Mutating a minibinder against a bacterial sugar transporter subunit

The target was the bacterial PTS sugar transporter subunit IIA, or possibly one domain of it.

Target sequence: MNLKKIFTAGSVTVDLHGGNKQEIIRELMLLMVSSGRVRSSDLEGVIDAIVKRELRMSTGMQDGIAIPHAKSKAVKSLAAVLGIKKNGIDFDSIDGKPSTIFIATLSPEENPIPHVQFLAEISKRLRSANFRTNLINSNSDEELLANLIEGSK

Starting minibinder: SEKDDEKMDELYESLEIVIRFYLENGDDLDIDILEILLEKLKKIRDEFIEIMKSGSKKNPPFVVFLDIVDDVYKKISKKLKKKKKKN

Folding the sequences together gives this model.
Amino acid sequence: MNLKKIFTAGSVTVDLHGGNKQEIIRELMLLMVSSGRVRSSDLEGVIDAIVKRELRMSTGMQDGIAIPHAKSKAVKSLAAVLGIKKNGIDFDSIDGKPSTIFIATLSPEENPIPHVQFLAEISKRLRSANFRTNLINSNSDEELLANLIEGSK
Amino acid sequence: SEKDDEKMDELYESLEIVIRFYLENGDDLDIDILEILLEKLKKIRDEFIEIMKSGSKKNPPFVVFLDIVDDVYKKISKKLKKKKKKN
């Protein structure tokens, strides 16, 4: 999986503003729209899909990572955005700690292979504490994108 | 742990192999092959859950992986049931 094909300019943000889970999910889906991954007319539908999935079981994981996700007909191929909440926010994580790195995905139903490949690649990078720290401490969206794509040098 | 990281990589690879095989051959797969695929998915699922339970705090086991496994399992199970009814 080539992350350069998934994350482009406008698909990452160093500064999520949401004060709760629903506001974070909304910001991430707005990023999907503003980056051209989702049509503005589909915004509320993709928010509802992510929220519905999140209610079944939280996607807040260890190490400050959350992976809100849903299957959606609003995308023709795997779409992903990444956002940073530098001070963290309660995302009902499995280790009870605040989440700082948010990776949202929307996947078409028919072929989950690109989703599996994406998760395999991003999982390898997120194992590195230096990689996670570099993402959190990025000073611009451009720097965040560069740190995300280069991986753990 | 480093061993859990290597196991997670193996699980991602195994899941991709099962999904690709199913998507490339799905309508042509007979009952025996479909049952083998379901058993492989069950093993992948069980091993992922064991990693989650082991308490490794350094490797974030992504719950989205389990969602994909379960969804593929359901799709293959439905195809298996349909083929058994045509007998």
């Amino acid at each position: 999986m080539n992350l350069k094909k998934i994350f482009t300019a406008g698909s990452v943000t160093v500064d999520l503003h949401g004060g709760n889970k629903q506001e974070i999910i909304r910001e991430l889906m707005l990023l999907m729209v503003s980056s051209g991954r989702v049509r503005s007319s589909d915004l509320e539908g993709v928010i509802d899909a992510i929220v519905k999935r999140e209610l079944r079981m939280s996607t807040g994981m260890q190490d400050g990572i959350a992976i809100p996700h849903a299957k959606s007909k609003a995308v023709k191929s795997l779409a992903a955005v990444l956002g940073i909440k530098k001070n963290g926010i309660d995302f009902d994580s499995i280790d009870g700690k605040p989440s700082t790195i948010f990776i949202a995905t929307l996947s078409p139903e028919e072929n989950p292979i690109p989703h599996v490949q994406f998760l395999a690649e991003i999982s390898k990078r997120l194992r590195s504490a230096n990689f996670r720290t570099n993402l959190i401490n990025s000073n611009s969206d451009e720097e965040l994108l560069a740190n995300l794509i280069e991986g753990s040098k | 742990s480093e061993k859990d990281d290597e196991k997670m990589d193996e699980l991602y690879e195994s899941l991709e192999i099962v999904i690709r095989f199913y998507l490339e051959n799905g309508d042509d797969l007979d009952i025996d092959i479909l049952e083998i695929l379901l058993e492989k998915l069950k093993k992948i699922r069980d091993e992922f859950i064991e990693i989650m339970k082991s308490g490794s705090k350094k490797n974030p086991p992504f719950v989205v992986f389990l969602d994909i496994v379960d969804d593929v399992y359901k799709k293959i199970s439905k195809k298996l049931k349909k083929k058994k009814k045509k007998n």

Every structure and effect described here came from a computer model of the interface, and none was measured.

The binder mutations Leu23Thr + Ser56Tyr + Ile68Tyr were predicted to weaken binding greatly. Ile68 had rested against the target's Pro112, His115 and Val116. Tyrosine kept those contacts, reached Leu119 and added hydrogen bonds to Ser107 and His115. Tyr56 gained a hydrogen bond to the target's Arg127, while Thr23 lost leucine's contact with Asn111. The new bonds did not explain the decline, though the bulky ring at 68 may have been hard to accommodate. The starting design remained the parent sequence.

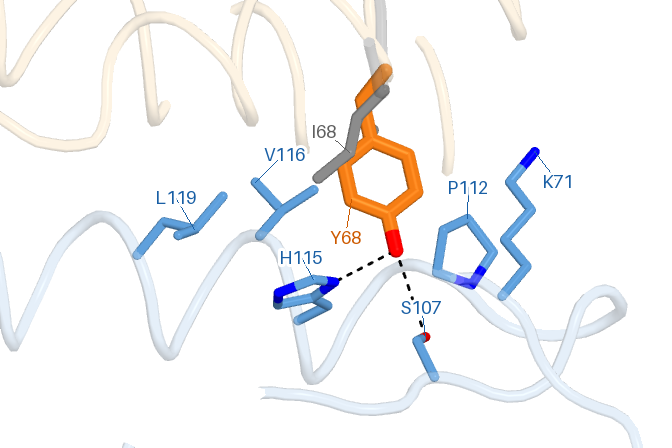
Ile68Tyr near the target's Pro112, His115 and Val116, with the old side chain gray, the new one orange and target residues blue. The close-ups each come from a single predicted structure, whose polar contacts are dashed; only those that persist from model to model count as bonds in the text.

Leu23Met + Pro61Ala was predicted to be harmless, though no better, and was not kept. Flexible Met23 held on to the target's Asn111 and also reached Ile113. In the binder's loop, Ala61 lay against the target's Leu119, whereas proline had touched Gln62. Meanwhile the binder's Phe62 lost its packing, so gains and losses may have balanced.

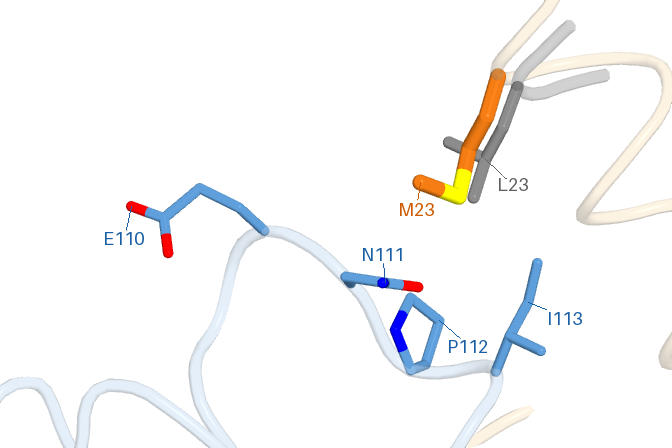
Leu23Met beside the target's Asn111 and Ile113.

Asp5Asn + Phe62Gln + Val72Ser was less likely to bind, by the model. Neutral Asn5 still touched the target's Arg127 but could not form aspartate's salt bridge. Gln62 gave up phenylalanine's packing against the target's Ile67 and Ser123, and Ser72 lost a marginal contact with Pro112. Putting polar groups in place of two hydrophobic ones may also have unsettled the binder's third helix.

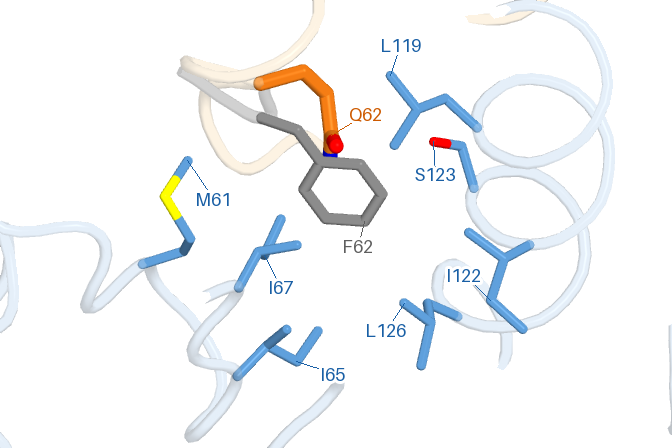
Phe62Gln among the target's Met61, Ile67 and Ser123.

For Met8Phe + Asp71Pro, the predicted effect was strongly negative. Position 8 only grazed the target with either side chain. Asp71, however, had formed a salt bridge with the target's Lys71, which proline could not replace. Proline also lacks the backbone hydrogen that a mid-helix position needs, and a distorted helix could explain why the binder's Lys75 lost its hydrogen bond to the backbone of the target's Glu109.

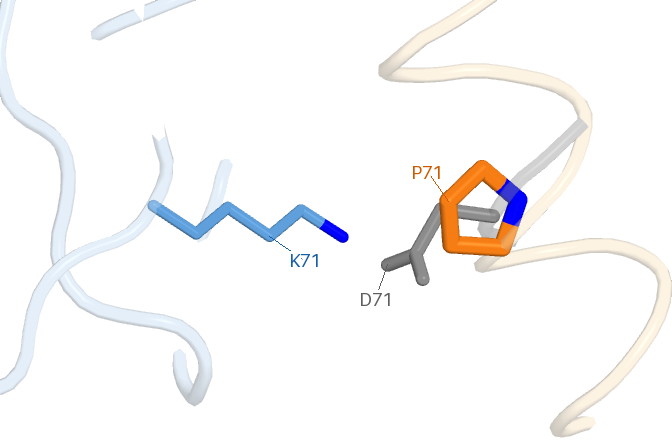
Asp71Pro opposite the target's Lys71.

Ile68Pro + Lys75Tyr was predicted to be very harmful, and the binder shifted on the target. Pro68 touched only the target's Leu119, abandoning the patch formed by Pro112, His115 and Val116. Tyr75 exchanged lysine's hydrogen bond to Glu109 for packing against Pro112 and Ile113. A proline within the third helix was again a plausible cause.

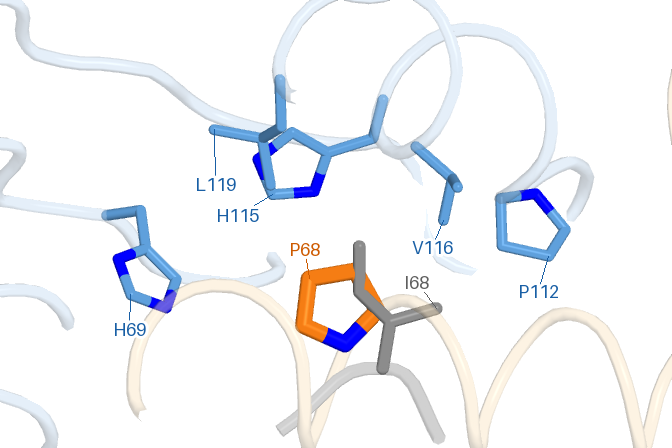
Ile68Pro near the target's Pro112, His115, Val116 and Leu119.

The model predicted weaker binding for Tyr12Phe + Glu16Asn, both in the binder's first helix. Tyr12 had lain across the target's Leu119, Ala120 and Ser123, and without the hydroxyl the ring kept only the first two. Glu16 had packed against Ile113 and Gln117 and hydrogen bonded to the latter. The shorter asparagine touched only Val116, so lost reach at either position could have been responsible.

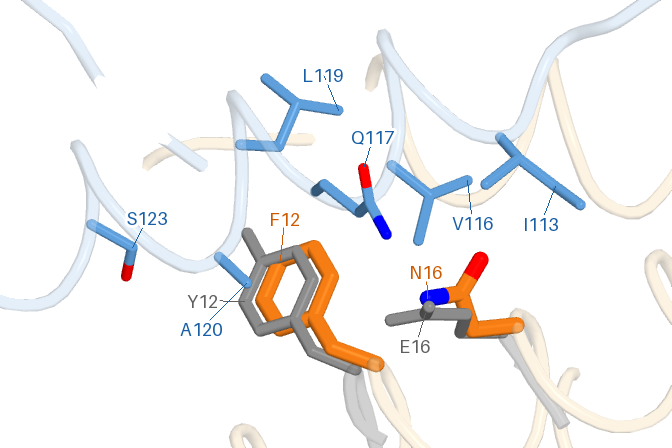
Tyr12Phe + Glu16Asn facing the target's Ile113, Gln117, Leu119 and Ser123.

Tyr12Lys + Val64Ala was far less likely to bind, by the model. Lys12 touched the target's Ala120 and hydrogen bonded to Ser123, but it lost Leu119 and placed a positive charge near Arg127. Ala64 retained valine's contacts with the target's His69 and Leu119, which made the lost ring and the charge repulsion the likelier explanations.

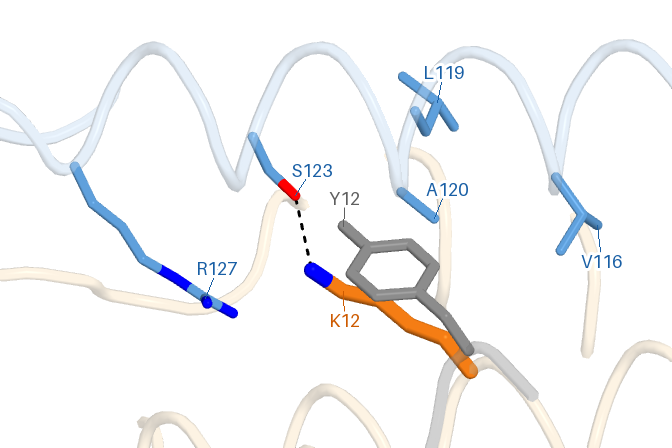
Tyr12Lys near the target's Leu119, Ala120, Ser123 and Arg127.

Tyr12Glu + Ile19Leu + Leu23Val also had a large negative predicted effect. Glu12 kept only the contact with the target's Ala120. Leu19 traded the target's Ile113 for Val116, and Val23 traded Asn111 for Ile113. Variants with either charge at position 12 had now fared badly, suggesting that this part of the target's helix preferred a broad, uncharged partner.

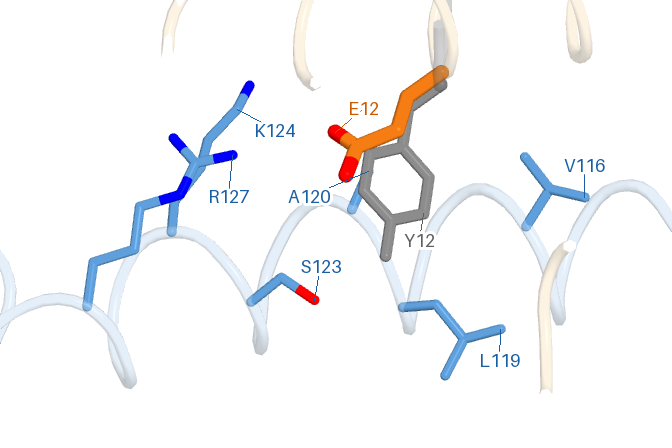
Tyr12Glu alongside the target's Leu119, Ala120 and Ser123.

Lys58Gly + Val64Ile left predicted binding about the same, and the parent sequence stayed. Lys58 had been at the fringe of the interface, and glycine made a backbone hydrogen bond to the target's Asp63. The larger Ile64 added the target's Ile67 and His115 to its contacts with His69 and Leu119. The site had room for it, but the extra packing brought no evident benefit.

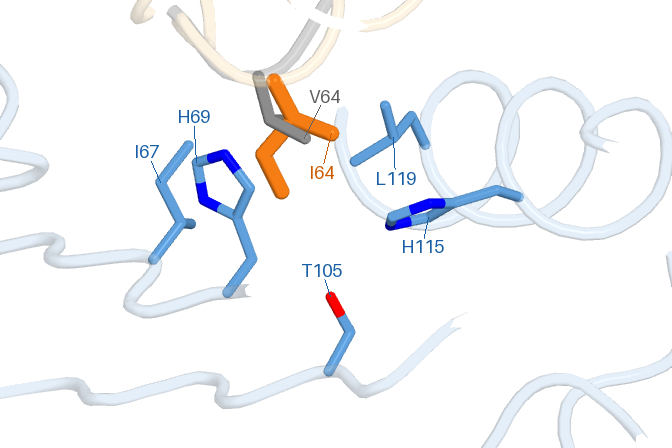
Val64Ile among the target's Ile67, His69, His115 and Leu119.

Tyr12Lys + Pro60Val + Phe62Ala was predicted to weaken binding sharply. Lys12 again lost the target's Leu119 and sat close to the like charge of Arg127. Val60 kept proline's contact with the target's Ile65 and added Met61, while Ala62 made no lasting contact. With two aromatic rings removed together, the loss could not be assigned to one.

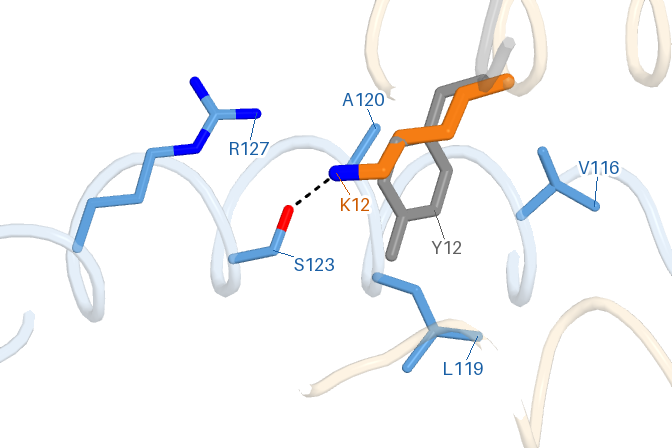
Tyr12Lys with the target's Ala120, Ser123 and Arg127.

Pro61Ala + Val63Pro was predicted to be helpful and became the parent sequence. Ala61 again moved from the target's Gln62 to Leu119, and the binder's Pro60 gained Ser123 as Phe62 lost its packing. Pro63 covered the same target residues as valine had: Met57, Thr59 and Met61. It sat in the first turn of the third helix, where proline can steady the backbone without breaking a helical hydrogen bond. Since Pro61Ala had appeared earlier without a gain, Pro63 or the pairing may have made the difference.

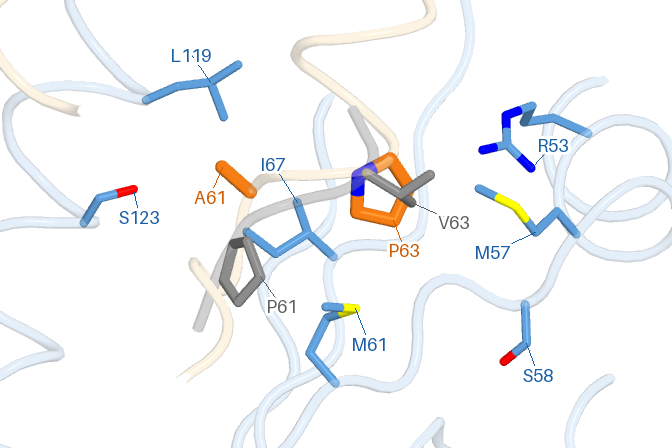
Pro61Ala + Val63Pro against the target's Met57, Met61 and Leu119.

Against this new parent sequence, Asp5Asn + Glu13Ala + Lys53Arg had a neutral predicted effect and was set aside. Asn5 lost the salt bridge to the target's Arg127 but kept its packing and backbone hydrogen bond. Positions 13 and 53 had no stable target contact before or after. The salt bridge thus seemed dispensable, which pointed to Phe62Gln or Val72Ser in the earlier Asp5Asn variant.

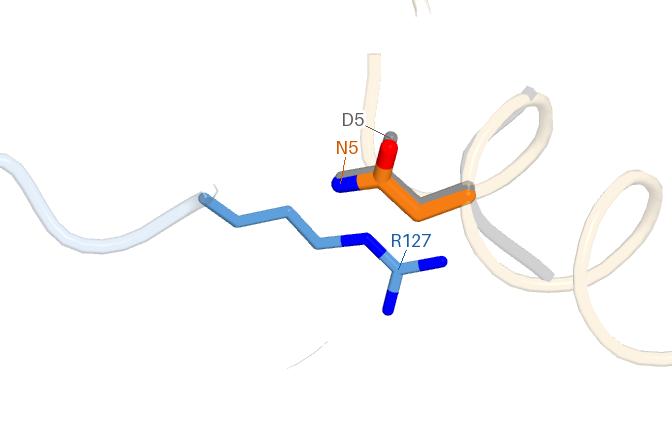
Asp5Asn next to the target's Arg127.

Leu23Val + Lys58Leu + Pro60Ala was predicted to be harmful. Leu58 preserved lysine's packing and backbone hydrogen bond with the target's Gln62. The other mutations trimmed the interface: Val23 no longer reached the target's Asn111, and Ala60 kept Ile65 but lost Ser123 and Leu126. Alanine was perhaps too small to cover this largely hydrophobic spot.

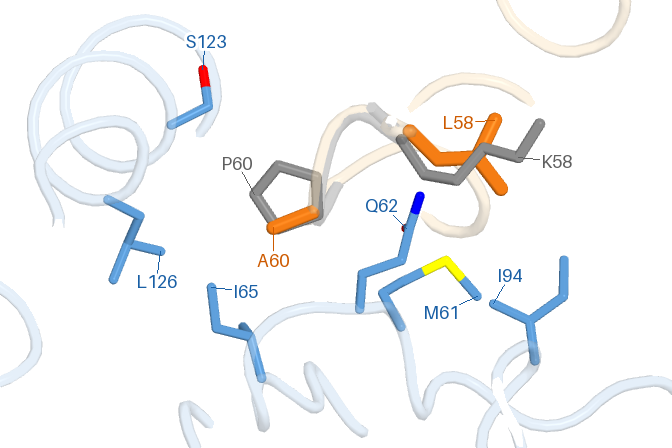
Lys58Leu + Pro60Ala near the target's Gln62, Ile65, Ser123 and Leu126.

By the model, Lys58Leu + Pro63Glu + Ile68Leu was much less likely to bind. Glu63 gained a salt bridge with the target's Arg53, but it lost Thr59 and set a charge against Met57 and Met61. Leu68, branched differently from isoleucine, lost the target's Pro112, and Leu58 only brushed Gln62. The new ion pair apparently could not make up for the poorer fit.

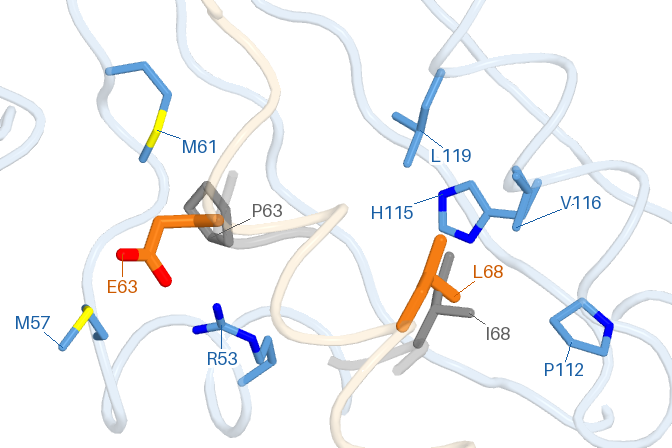
Pro63Glu + Ile68Leu with the target's Arg53, Met57, Met61, His115 and Val116.

Asn59Asp + Pro60Val + Val64Ala was predicted to strengthen binding, and all three mutations were carried forward. Asn59 had hardly met the target, whereas aspartate hydrogen bonded to its Ser123 and formed a salt bridge with Arg127. Val60 gave up Ser123 but added Met61, sitting in a hydrophobic cluster with the target's Ile65 and Leu126. Ala64 shed Ile67 and His115 while keeping His69 and Leu119. The loop's better chemical match was a plausible source of the gain, although no mutation was isolated. Both Pro60Val and Val64Ala had earlier appeared with Tyr12Lys, which may have masked any benefit.

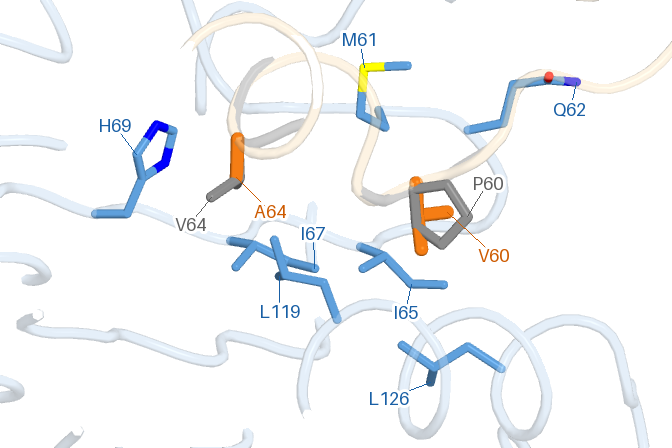
Pro60Val + Val64Ala among the target's Met61, Ile65, His69, Leu119 and Leu126.

On that background, Tyr12Met + Lys57Tyr had a negative predicted effect. Met12 touched the target's Ala120 but missed Leu119, and the binder's neighboring Leu15 lost Val116. Tyr57 removed a like-charge encounter with the target's Arg132, but also lysine's salt bridge to Asp63. Even a hydrophobic chain did not reproduce the packing of the ring at 12, though the lost salt bridge could have contributed too.

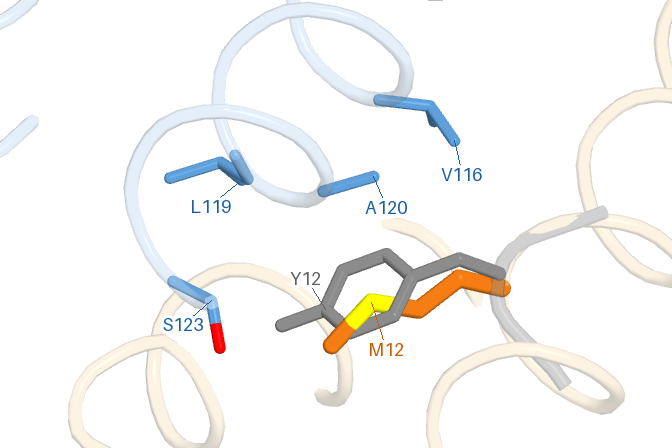
Tyr12Met facing the target's Val116, Leu119 and Ala120.

Asp5Asn + Ile19Leu made no real difference to predicted binding and was not adopted. Asn5 again touched the target's Arg127 without a salt bridge, while the binder's Asp9 and Asp59 remained to pair with it. Leu19 matched isoleucine's packing on the target's Pro112 and Ile113, suggesting that either hydrophobic shape would serve.

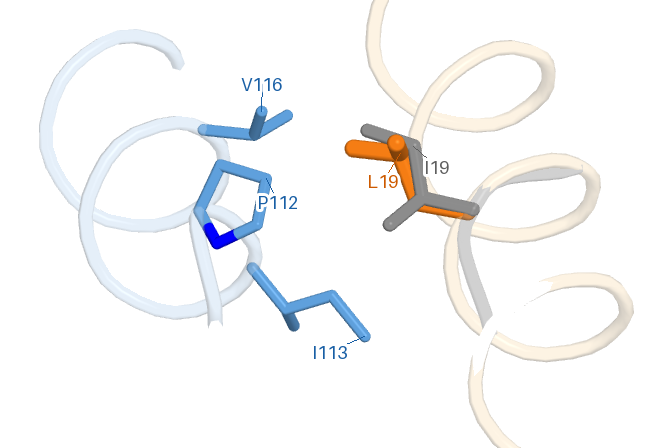
Ile19Leu against the target's Pro112 and Ile113.

Asp5Asn + Ile19Leu + Asp28Lys was likewise predicted to be harmless, and the parent sequence was retained. Asn5 and Leu19 behaved as before. Position 28, in a binder loop, had no lasting contact with the target, which probably explains why reversing its charge mattered so little.

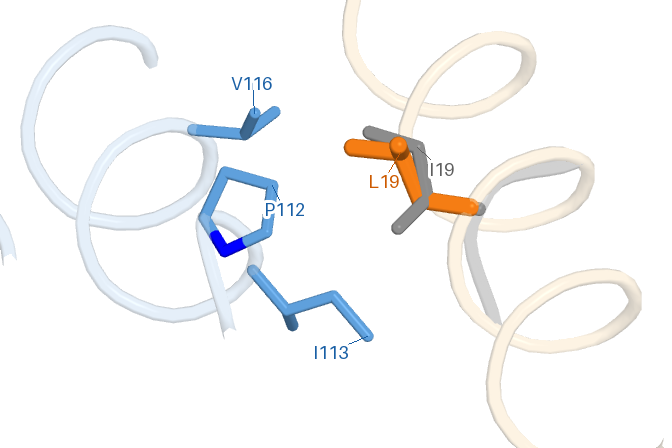
Ile19Leu beside the target's Pro112, Ile113 and Val116.

The best design overall carried Asn59Asp + Pro60Val + Pro61Ala + Val63Pro + Val64Ala. It was predicted to bind far better than the starting design, and the model was confident in its interface.

Final sequence: SEKDDEKMDELYESLEIVIRFYLENGDDLDIDILEILLEKLKKIRDEFIEIMKSGSKKDVAFPAFLDIVDDVYKKISKKLKKKKKKN

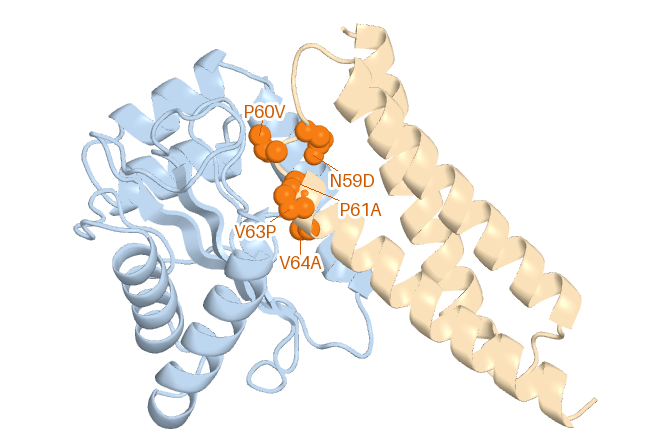
The final complex, with the target pale blue, the binder pale orange and side chains that differ from the start as orange spheres.

The predictions favored a binder that covered the target's helix from Pro112 to Leu126 with well-fitted, mostly hydrophobic side chains. Tyr12 lay over the target's Leu119 and Ala120, Leu15 over Val116, isoleucine or leucine at 19 over Pro112 and Ile113, and Ile68 over Pro112, His115 and Val116. Around the start of the binder's third helix, the model favored compact nonpolar residues: Val60 against the target's Met61, Ile65 and Leu126, Ala61 and Ala64 against Leu119, and Pro63 against Met57, Thr59 and Met61.

The favored polar contacts included acids facing the target's basic residues, with the binder's Asp9 and Asp59 at Arg127, Asp67 at Arg53 and Arg56, and Asp71 at Lys71. The binder's Glu16 also hydrogen bonded to the target's Gln117. Because mutations always came in groups, the warnings are inferences, but the predictions argued against replacing the binder's Tyr12 or Ile68, especially with a charge at 12. They also disfavored removing the Phe62 ring, even though it lacked a steady target contact in the final design, as well as putting a charge at 63 or a proline deep in the third helix.